# Fitting a minibinder to a Bordetella carboxypeptidase regulatory-like domain

Much of this site is loop, where exposed backbone groups and greasy side chains lie beside acidic residues. A binder has to replace the water around the polar groups and cover the nonpolar ones while accommodating the negative charge. The target is a carboxypeptidase regulatory-like domain-containing protein from an unclassified Bordetella, and the binder is a helical protein of 88 residues. Every structure and binding outcome here comes from computation, not experiment.

Target sequence: MKKPSGRMAGTVAAMALAVAGFMTTAYAQTDGLPTIYSRGQISYTSGGVGQDEEQAFEREAPNWPLALQFSGVGGEFIADVHVSIIKRDGTKVLEAVSQGPFMLVKLPPGAYTLHVAYKHQEQQKNVNISGHASAAFRWNVQ

Starting binder: SKVLAKIFKELGISPRTIYAQQIASRLEEASELTGLSLEELFDRAMGKIAKELEAVKNKEEYNRKRIAILEKLIDALEEMIEEAKAAQ

Here is the predicted structure of the unmutated complex.
């Protein structure tokens, strides 16, 4: 059933979409980033397989508290990385699957452990977030 | 090559991805086995997944399903390679 287009266009031309309990921001607010998923203080977005997405992620990464990159040891951009982010007290604050080589995460400042898995090959890394942190993970994909 | 760049632009994917590298590798192997151009082989592979492509109604749906579609394209190219090897 088609919604009245004038009312939606006039109110939120770059509208937010809700997916699986998250609120989404329309592309116009994040210019080229894919859907941003949010729950409480945690938000994330992932992508970079699309050509326009790659540029958007590279441009926007410094503006997010946490920027993650996933690649092969040969520099290949990969996807389908399973990500869990754990607070110092053991609380899991995010569980998501990357939709490309990039994931940007908004989360409160603090110490976290990042657990990532590609094709069942697991890695972990500790990060401290006080403004912006980044982490890169590489796998043998050959 | 200019042909691969055009193919990646048509798929809307970064050439740096493992998917682009796998597609390029399979197209080049199929071309060596068959003598057909990369463009002709790409068109044939896209034809093999036409049903999946027809189910996609807009760009947003394509973006959500892009990885799955690329994987099916790679599977189609692998099928074509196996068919070409069997014909040797």

In the starting model, binder Gly12, Ser14, Arg16 and Ile18 form backbone hydrogen bonds with target Gln51, Val49 and Phe77. Binder helix 4 lies against target Val49 and Gln99. Each mutant is built on, and compared with, the best design so far.

## Mutant 1: K9M, Y19R, I67L

Given K9M, Y19R and I67L, the mutant is expected to fall far short of the starting design in binding. Beforehand, binder Lys9 (helix 1) grazes target Gln51, Tyr19 (helix 2) covers target Val49 and Ala79, and Ile67 (helix 4) meets target Val49 and Gln99. The mutant cannot be placed reliably. Putting a charge on that nonpolar patch is a plausible cost, but the changes cannot be separated.

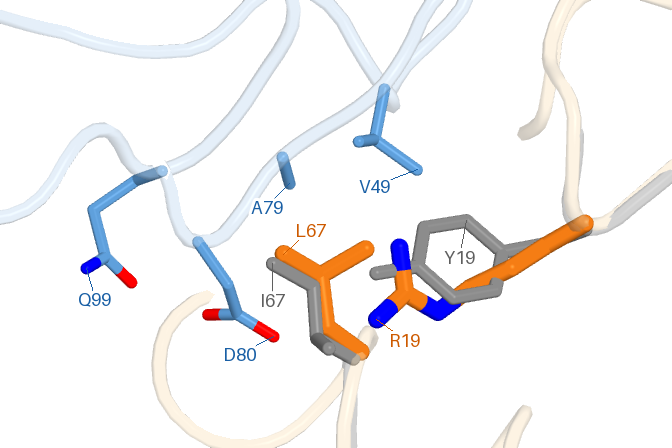
I67L and Y19R overlaid on the earlier pose, with old side chains gray, new ones orange, and target Val49, Ala79, Asp80 and Gln99 blue. In every panel, a dashed line is a polar contact in that particular model; the text follows the consensus of the predictions, so the two can differ.

## Mutant 2: S14D, E60K, I67M

Applied together, S14D, E60K and I67M are predicted to disfavor binding strongly. Binder loop residue Ser14 originally hydrogen-bonds to target Glu54, while in helix 4 Glu60 has no lasting partner and Ile67 supplies nonpolar contact. No trustworthy arrangement emerges for the mutant. Aspartate would face Glu54 with another negative charge, though the other changes may contribute.

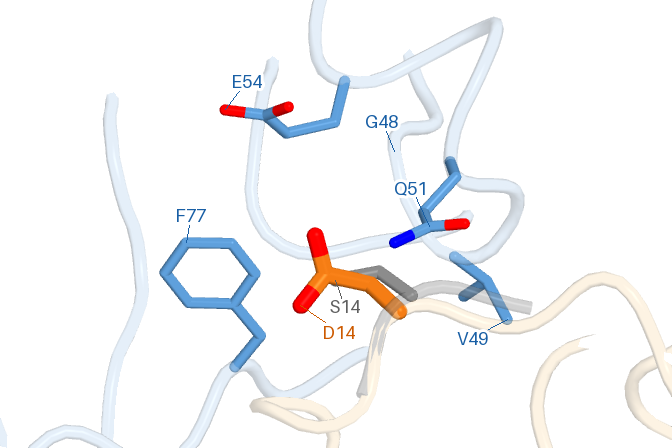
S14D near target Gly48, Val49, Gln51, Glu54 and Phe77.

## Mutant 3: N63E

The modelled interface after N63E is plausibly more stable. Binder Asn63, in helix 4, holds nothing consistently. Glutamate rests against target Pro34 and hydrogen-bonds to both the backbone and the side chain of target Thr35, suggesting that its longer reach supplies a new anchor. The binder repositions, and its Ile13 backbone gains a hydrogen bond to target Gln51. N63E is carried forward.

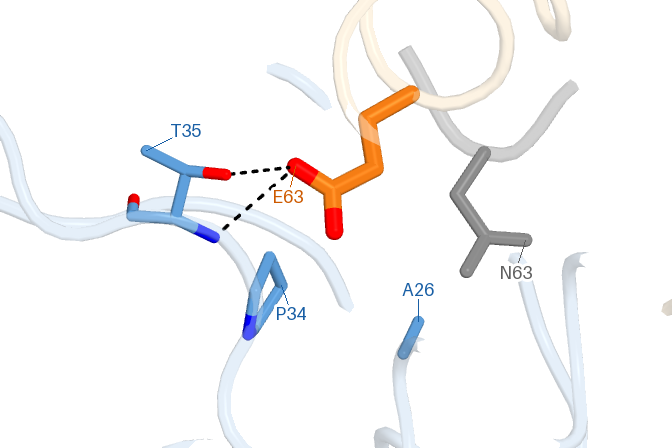
N63E near target Ala26, Pro34 and Thr35, with the old binder overlaid on the new pose.

## Mutant 4: R16Q

For R16Q, predicted affinity declines steeply from the best design so far. Glutamine at this binder loop position keeps the backbone hydrogen bond and side-chain contact with target Phe77, but cannot form arginine's salt bridge to target Glu54. The binder also moves, parting its Ile13 from target Gln51 and its Arg66 from target Val49. The positive charge appears to help seat the loop.

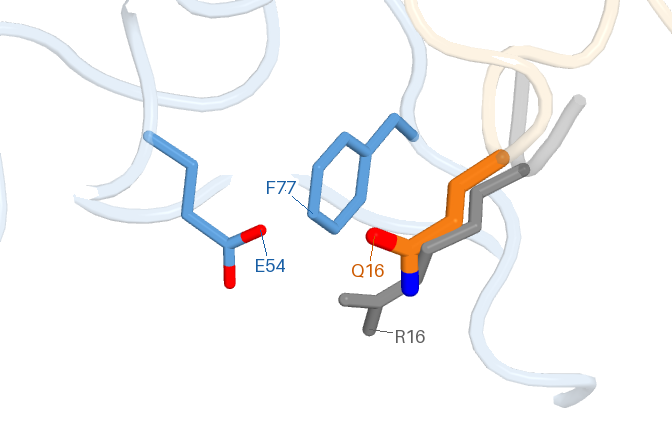
R16Q with target Glu54 and Phe77.

## Mutant 5: Q21F, I67K

Introduced into the binder, Q21F and I67K give a severely compromised predicted affinity. Binder Gln21 (helix 2) previously brushes target Glu76, and Ile67 sits among target Val49, Ala79 and Gln99. No dependable complex is modelled afterward. Lysine would bring charge into a largely nonpolar contact and phenylalanine would put a ring beside an acid, so either could be responsible.

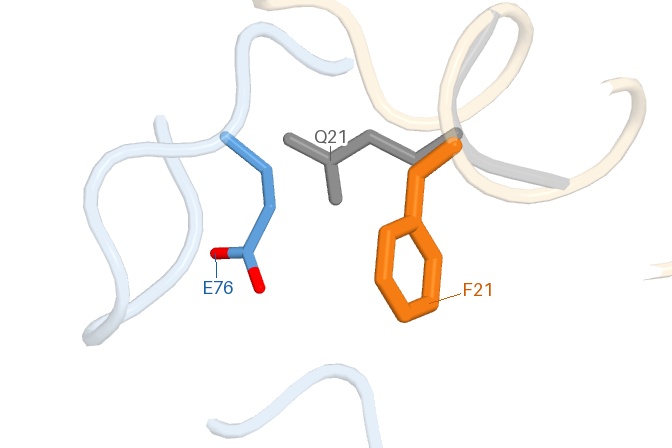
Q21F beside target Glu76, overlaid on the earlier pose.

## Mutant 6: E63D

E63D makes a worse binder in the prediction. Aspartate keeps the charge but is one methylene shorter, and binder position 63 loses target Pro34 and Thr35. In the rearranged complex it lies near target Glu53, a likely repulsion, and the bond from binder Ile13 to target Gln51 disappears. Reach seems to matter here, since charge alone does not preserve the anchor.

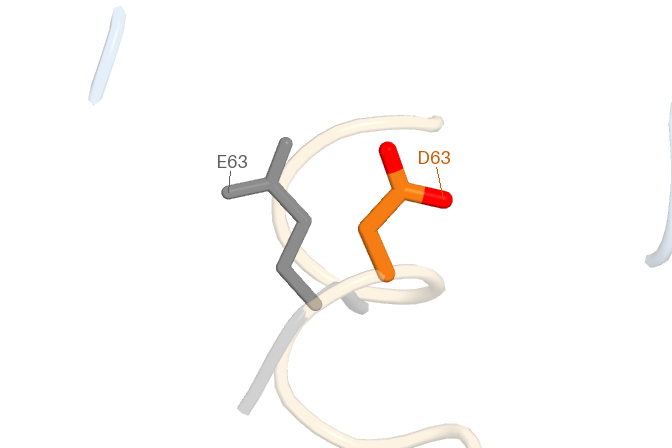
E63D with the old binder overlaid on the new pose, and no target residue near enough to show.

## Mutant 7: E40F, E63D

Given E40F and E63D, the mutant is expected to bind less well than the best design so far. Binder position 40, in helix 3, finds no regular partner as either residue. Asp63 again misses target Pro34 and Thr35, and the displaced binder loses its Ile13 and Arg66 contacts with target Gln51 and Val49, respectively. The result resembles E63D alone, with no sign of rescue by phenylalanine.

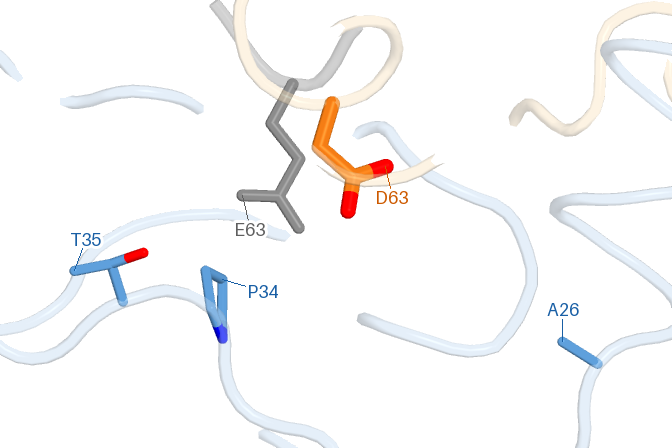
E63D with target Ala26, Pro34 and Thr35.

## Mutant 8: R16W, R64W

R16W with R64W disfavors binding in the model. Binder Trp16 retains target Phe77 and adds contact with target Lys3, but gives up the salt bridge to target Glu54. In binder helix 4, Arg64 only skims target Tyr37 and Gln99, whereas Trp64 leans on Gln99 as the binder reorients. The added aromatic surface apparently fails to repay the lost charge pair, although neither change is tested alone.

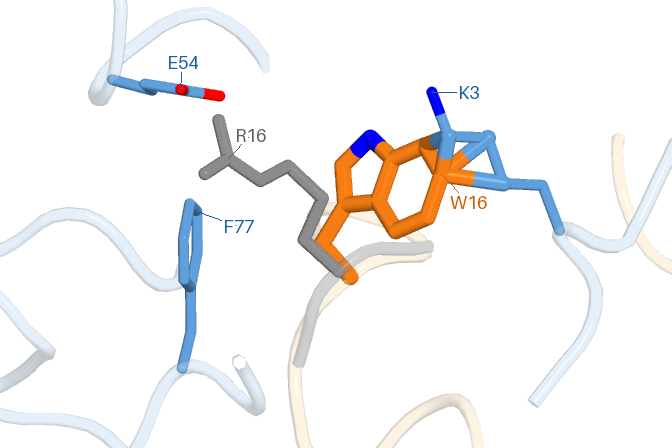
R16W with target Lys3, Glu54 and Phe77.

## Mutant 9: D43E, E63D, E71M

After D43E, E63D and E71M, the computed interface is plausibly far less stable. Binder position 43 (helix 3) loses a faint touch on target Met8, and Asp63 trades target Pro34 and Thr35 for proximity to target Glu53. Binder Met71 (helix 4) removes a negative charge near target Asp80 but gains no partner. The binder moves, and its Ile13 releases target Gln51. These contacts do not explain why the drop exceeds that of E63D alone.

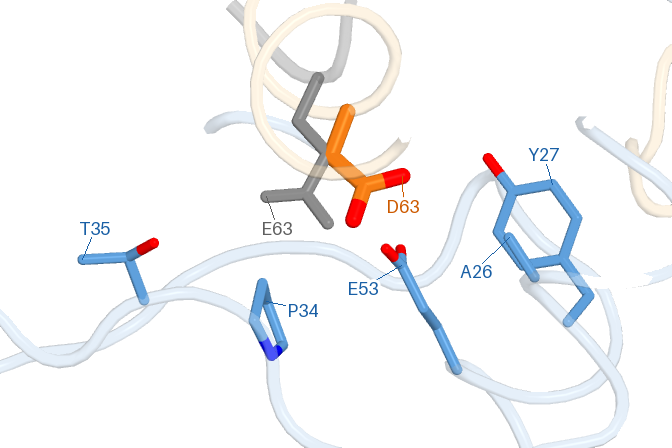
E63D with target Ala26, Tyr27, Pro34, Thr35 and Glu53.

## Mutant 10: L11A, G12L, I13V

Predicted affinity with L11A, G12L and I13V falls far below the best design so far. Binder Leu11, in helix 1, has no regular target contact, but the adjoining Gly12 and Ile13 hydrogen-bond to target Gln51, and Ile13 touches target Val49. The mutant's placement is unresolved. Glycine permits turns that leucine adopts poorly, so a distorted loop is one possible cause.

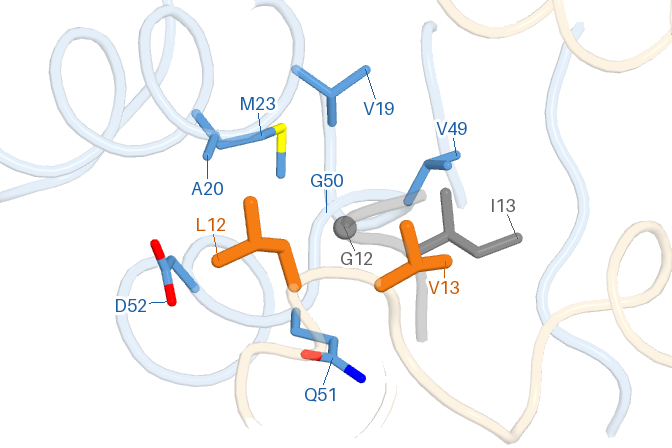
G12L and I13V overlaid on the earlier pose, near target residues including Val49, Gly50, Gln51 and Asp52.

## Mutant 11: K59E, E71D

Introduced into binder helix 4, K59E and E71D compromise the predicted affinity. Glu59 drops the hydrogen bond that lysine makes to target Gln29, while Asp71 remains a negative charge near target Asp80. The binder settles differently, and its Glu63 lets go of target Pro34 and Thr35. That indirect loss may account for the decline.

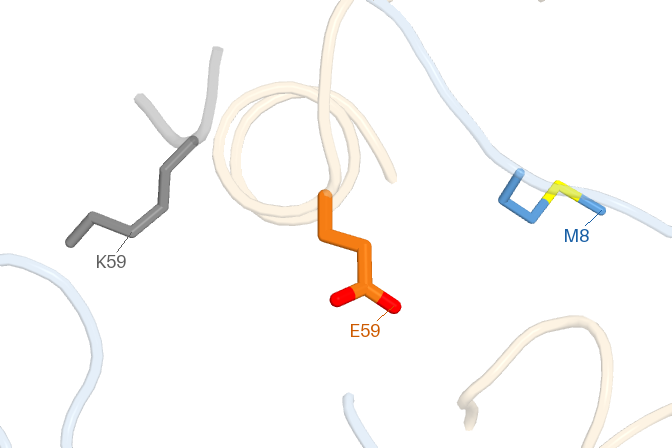
K59E near target Met8, with the old binder overlaid on the new pose.

## Mutant 12: D43E

D43E leaves predicted binding about the same and is not kept. Binder position 43 exchanges a glancing contact with target Met8 for equally light ones with target Ala9, Val12 and Ala13. The binder shifts and loses the bond from its Ile13 to target Gln51, which suggests that this bond is dispensable.

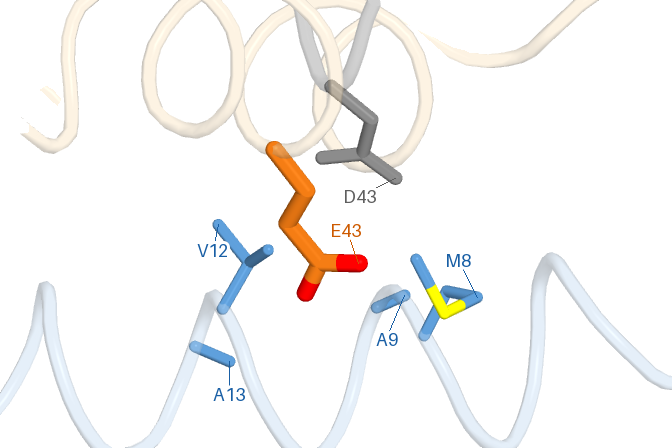
D43E with target Met8, Ala9, Val12 and Ala13.

## Mutant 13: K57V, R66N, E71T

Given K57V, R66N and E71T, the mutant is expected to fall short of the best design so far. Binder loop position 57 stays unengaged, and Thr71 removes the charge near target Asp80. In binder helix 4, Asn66 keeps target Val49 but lacks arginine's salt bridge to target Glu53.

As the binder moves, its Glu63 leaves target Pro34 and Thr35 and approaches Glu53. These losses presumably outweigh the contacts gained by binder Tyr19 and Gln21, with target Val49 and Glu76 respectively.

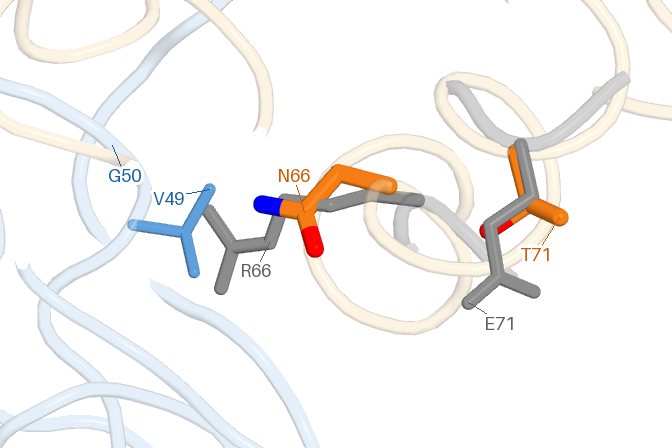
R66N and E71T near target Val49 and Gly50, with the old binder overlaid on the new pose.

## Mutant 14: L11I, I18W

Applied together, L11I and I18W are roughly binding-neutral in the model and are not retained. Binder position 11 remains without a partner. In binder helix 2, Trp18 loses target Ile78 but keeps target Val141 and the backbone bond to target Phe77, which may be why its bulk is tolerated. The binder adjusts, again dropping the bond from its Ile13 to target Gln51.

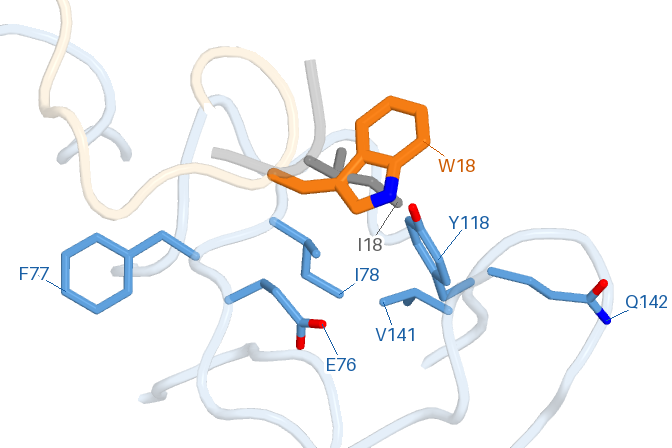
I18W with target Glu76, Phe77, Ile78, Tyr118, Val141 and Gln142.

## Mutant 15: I67Q

The predicted interface after I67Q is plausibly less stable. Binder Gln67 keeps target Ala79 and Gln99 but swaps target Val49 for Asp80. Binder Tyr19 picks up Val49 and a hydrogen bond to Asp80, while binder Glu63 loses its bond to the target Thr35 backbone and Ile13 releases target Gln51. A polar amide seems less suited to this patch than a hydrocarbon.

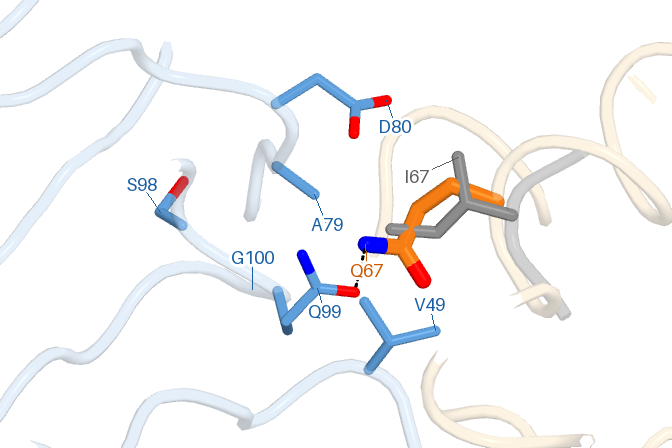
I67Q with target Val49, Ala79, Asp80, Ser98, Gln99 and Gly100.

## Mutant 16: I7L, I13L

With I7L and I13L, predicted affinity improves on the best design so far. Binder position 7, in helix 1, goes from no lasting contact to brushing target Arg7. Binder Leu13 only grazes target Val49 and Gln51, which isoleucine engages more firmly. Elsewhere, binder Asp43 gains a salt bridge to target Arg7. The benefit may therefore be indirect, and it cannot be assigned to either leucine. Both are carried forward.

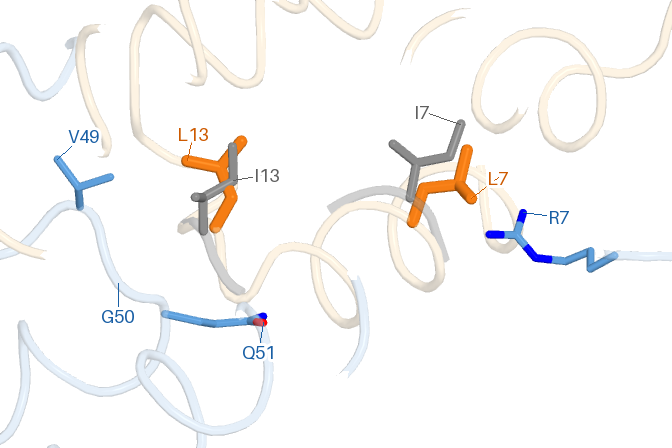
I7L and I13L with target Arg7, Val49, Gly50 and Gln51.

## Mutant 17: L4I, S25A, I67V

Introduced into the binder, L4I, S25A and I67V give an improved computed affinity. Binder positions 4 (helix 1) and 25 (helix 2) have no persistent target contact before or after. Ile67 by now rests only on target Ala79, and valine does the same. The contacts do not explain the gain, though alanine generally supports a helix better than serine. All three changes are carried forward.

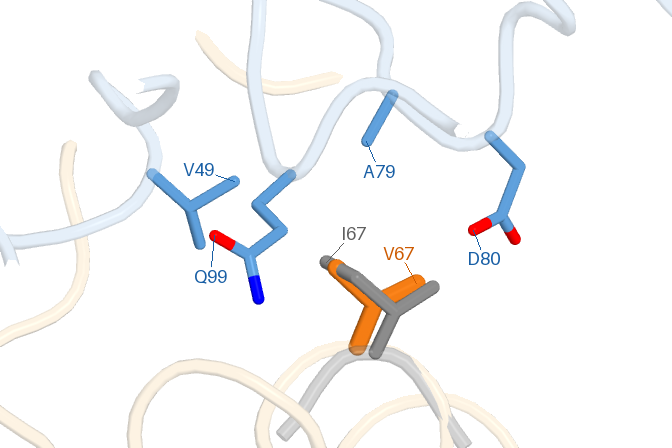
I67V with target Val49, Ala79, Asp80 and Gln99.

## Mutant 18: E10K, E63K, L77F

E10K, E63K and L77F make a far worse predicted binder. Binder position 10 (helix 1) loses target Leu17, and binder position 77 (helix 4) stays out of contact. Lys63 forms a salt bridge to target Asp52 but abandons target Pro34, Thr35 and Gln99.

The repositioned binder gains contacts from its Ser14 and Leu53 to target Gln51 and Met8, but its Lys59 and Glu60 leave target Met23, Thr35 and Tyr37. The new charge pair appears a poor substitute for that network, although E63K is not isolated.

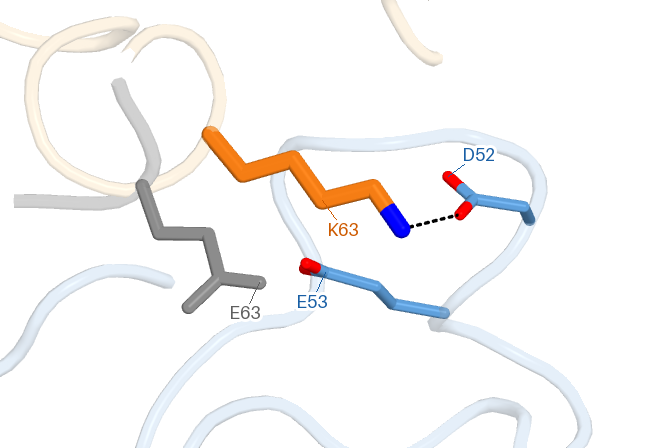
E63K near target Asp52 and Glu53, with the old binder overlaid on the new pose.

## The resulting design

Mutant 17 is the best overall, carrying L4I, I7L, I13L, S25A, N63E and I67V. It is predicted to bind far better than the starting design, with a confidently modelled interface.

Final binder: SKVIAKLFKELGLSPRTIYAQQIAARLEEASELTGLSLEELFDRAMGKIAKELEAVKNKEEYERKRVAILEKLIDALEEMIEEAKAAQ

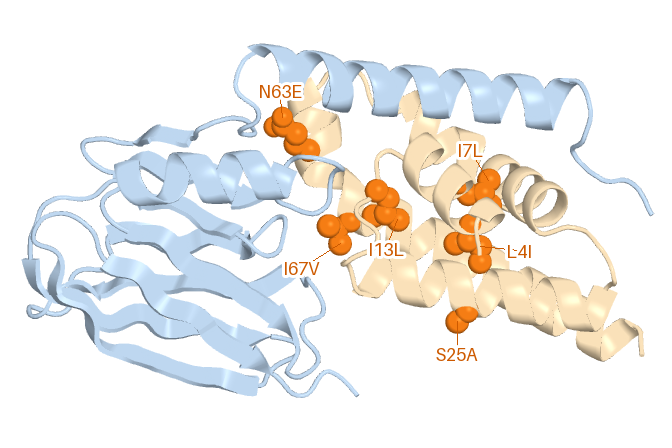
The final complex, with the target pale blue, the binder pale orange and side chains that differ from the start as orange spheres.

## What this target wants from a binder

The predictions favor keeping the backbone hydrogen bonds from binder Gly12, Ser14, Arg16 and Ile18 to target Gln51, Val49 and Phe77. Position 16 does best as arginine, paired with target Glu54, and binder Arg66 offers a similar partner to target Glu53. Binder position 63 favors glutamate, which reaches target Pro34 and Thr35 where asparagine and aspartate do not. Binder Glu60 extends that anchor to target Tyr37.

Nonpolar cover comes from binder Tyr19 and a small branched side chain at 67, both over target Ala79, while binder position 18 appears to accept isoleucine or tryptophan beside target Val141.

The models argue against neutralizing binder position 16, shortening 63 or making 67 polar. Less certainly, because these changes come only in combinations, they discourage bulk at binder position 12, an acid at 14 and a positive charge at 19 or 63. Binder Glu71 still lies near target Asp80, yet no mutant that alters it is predicted to bind better.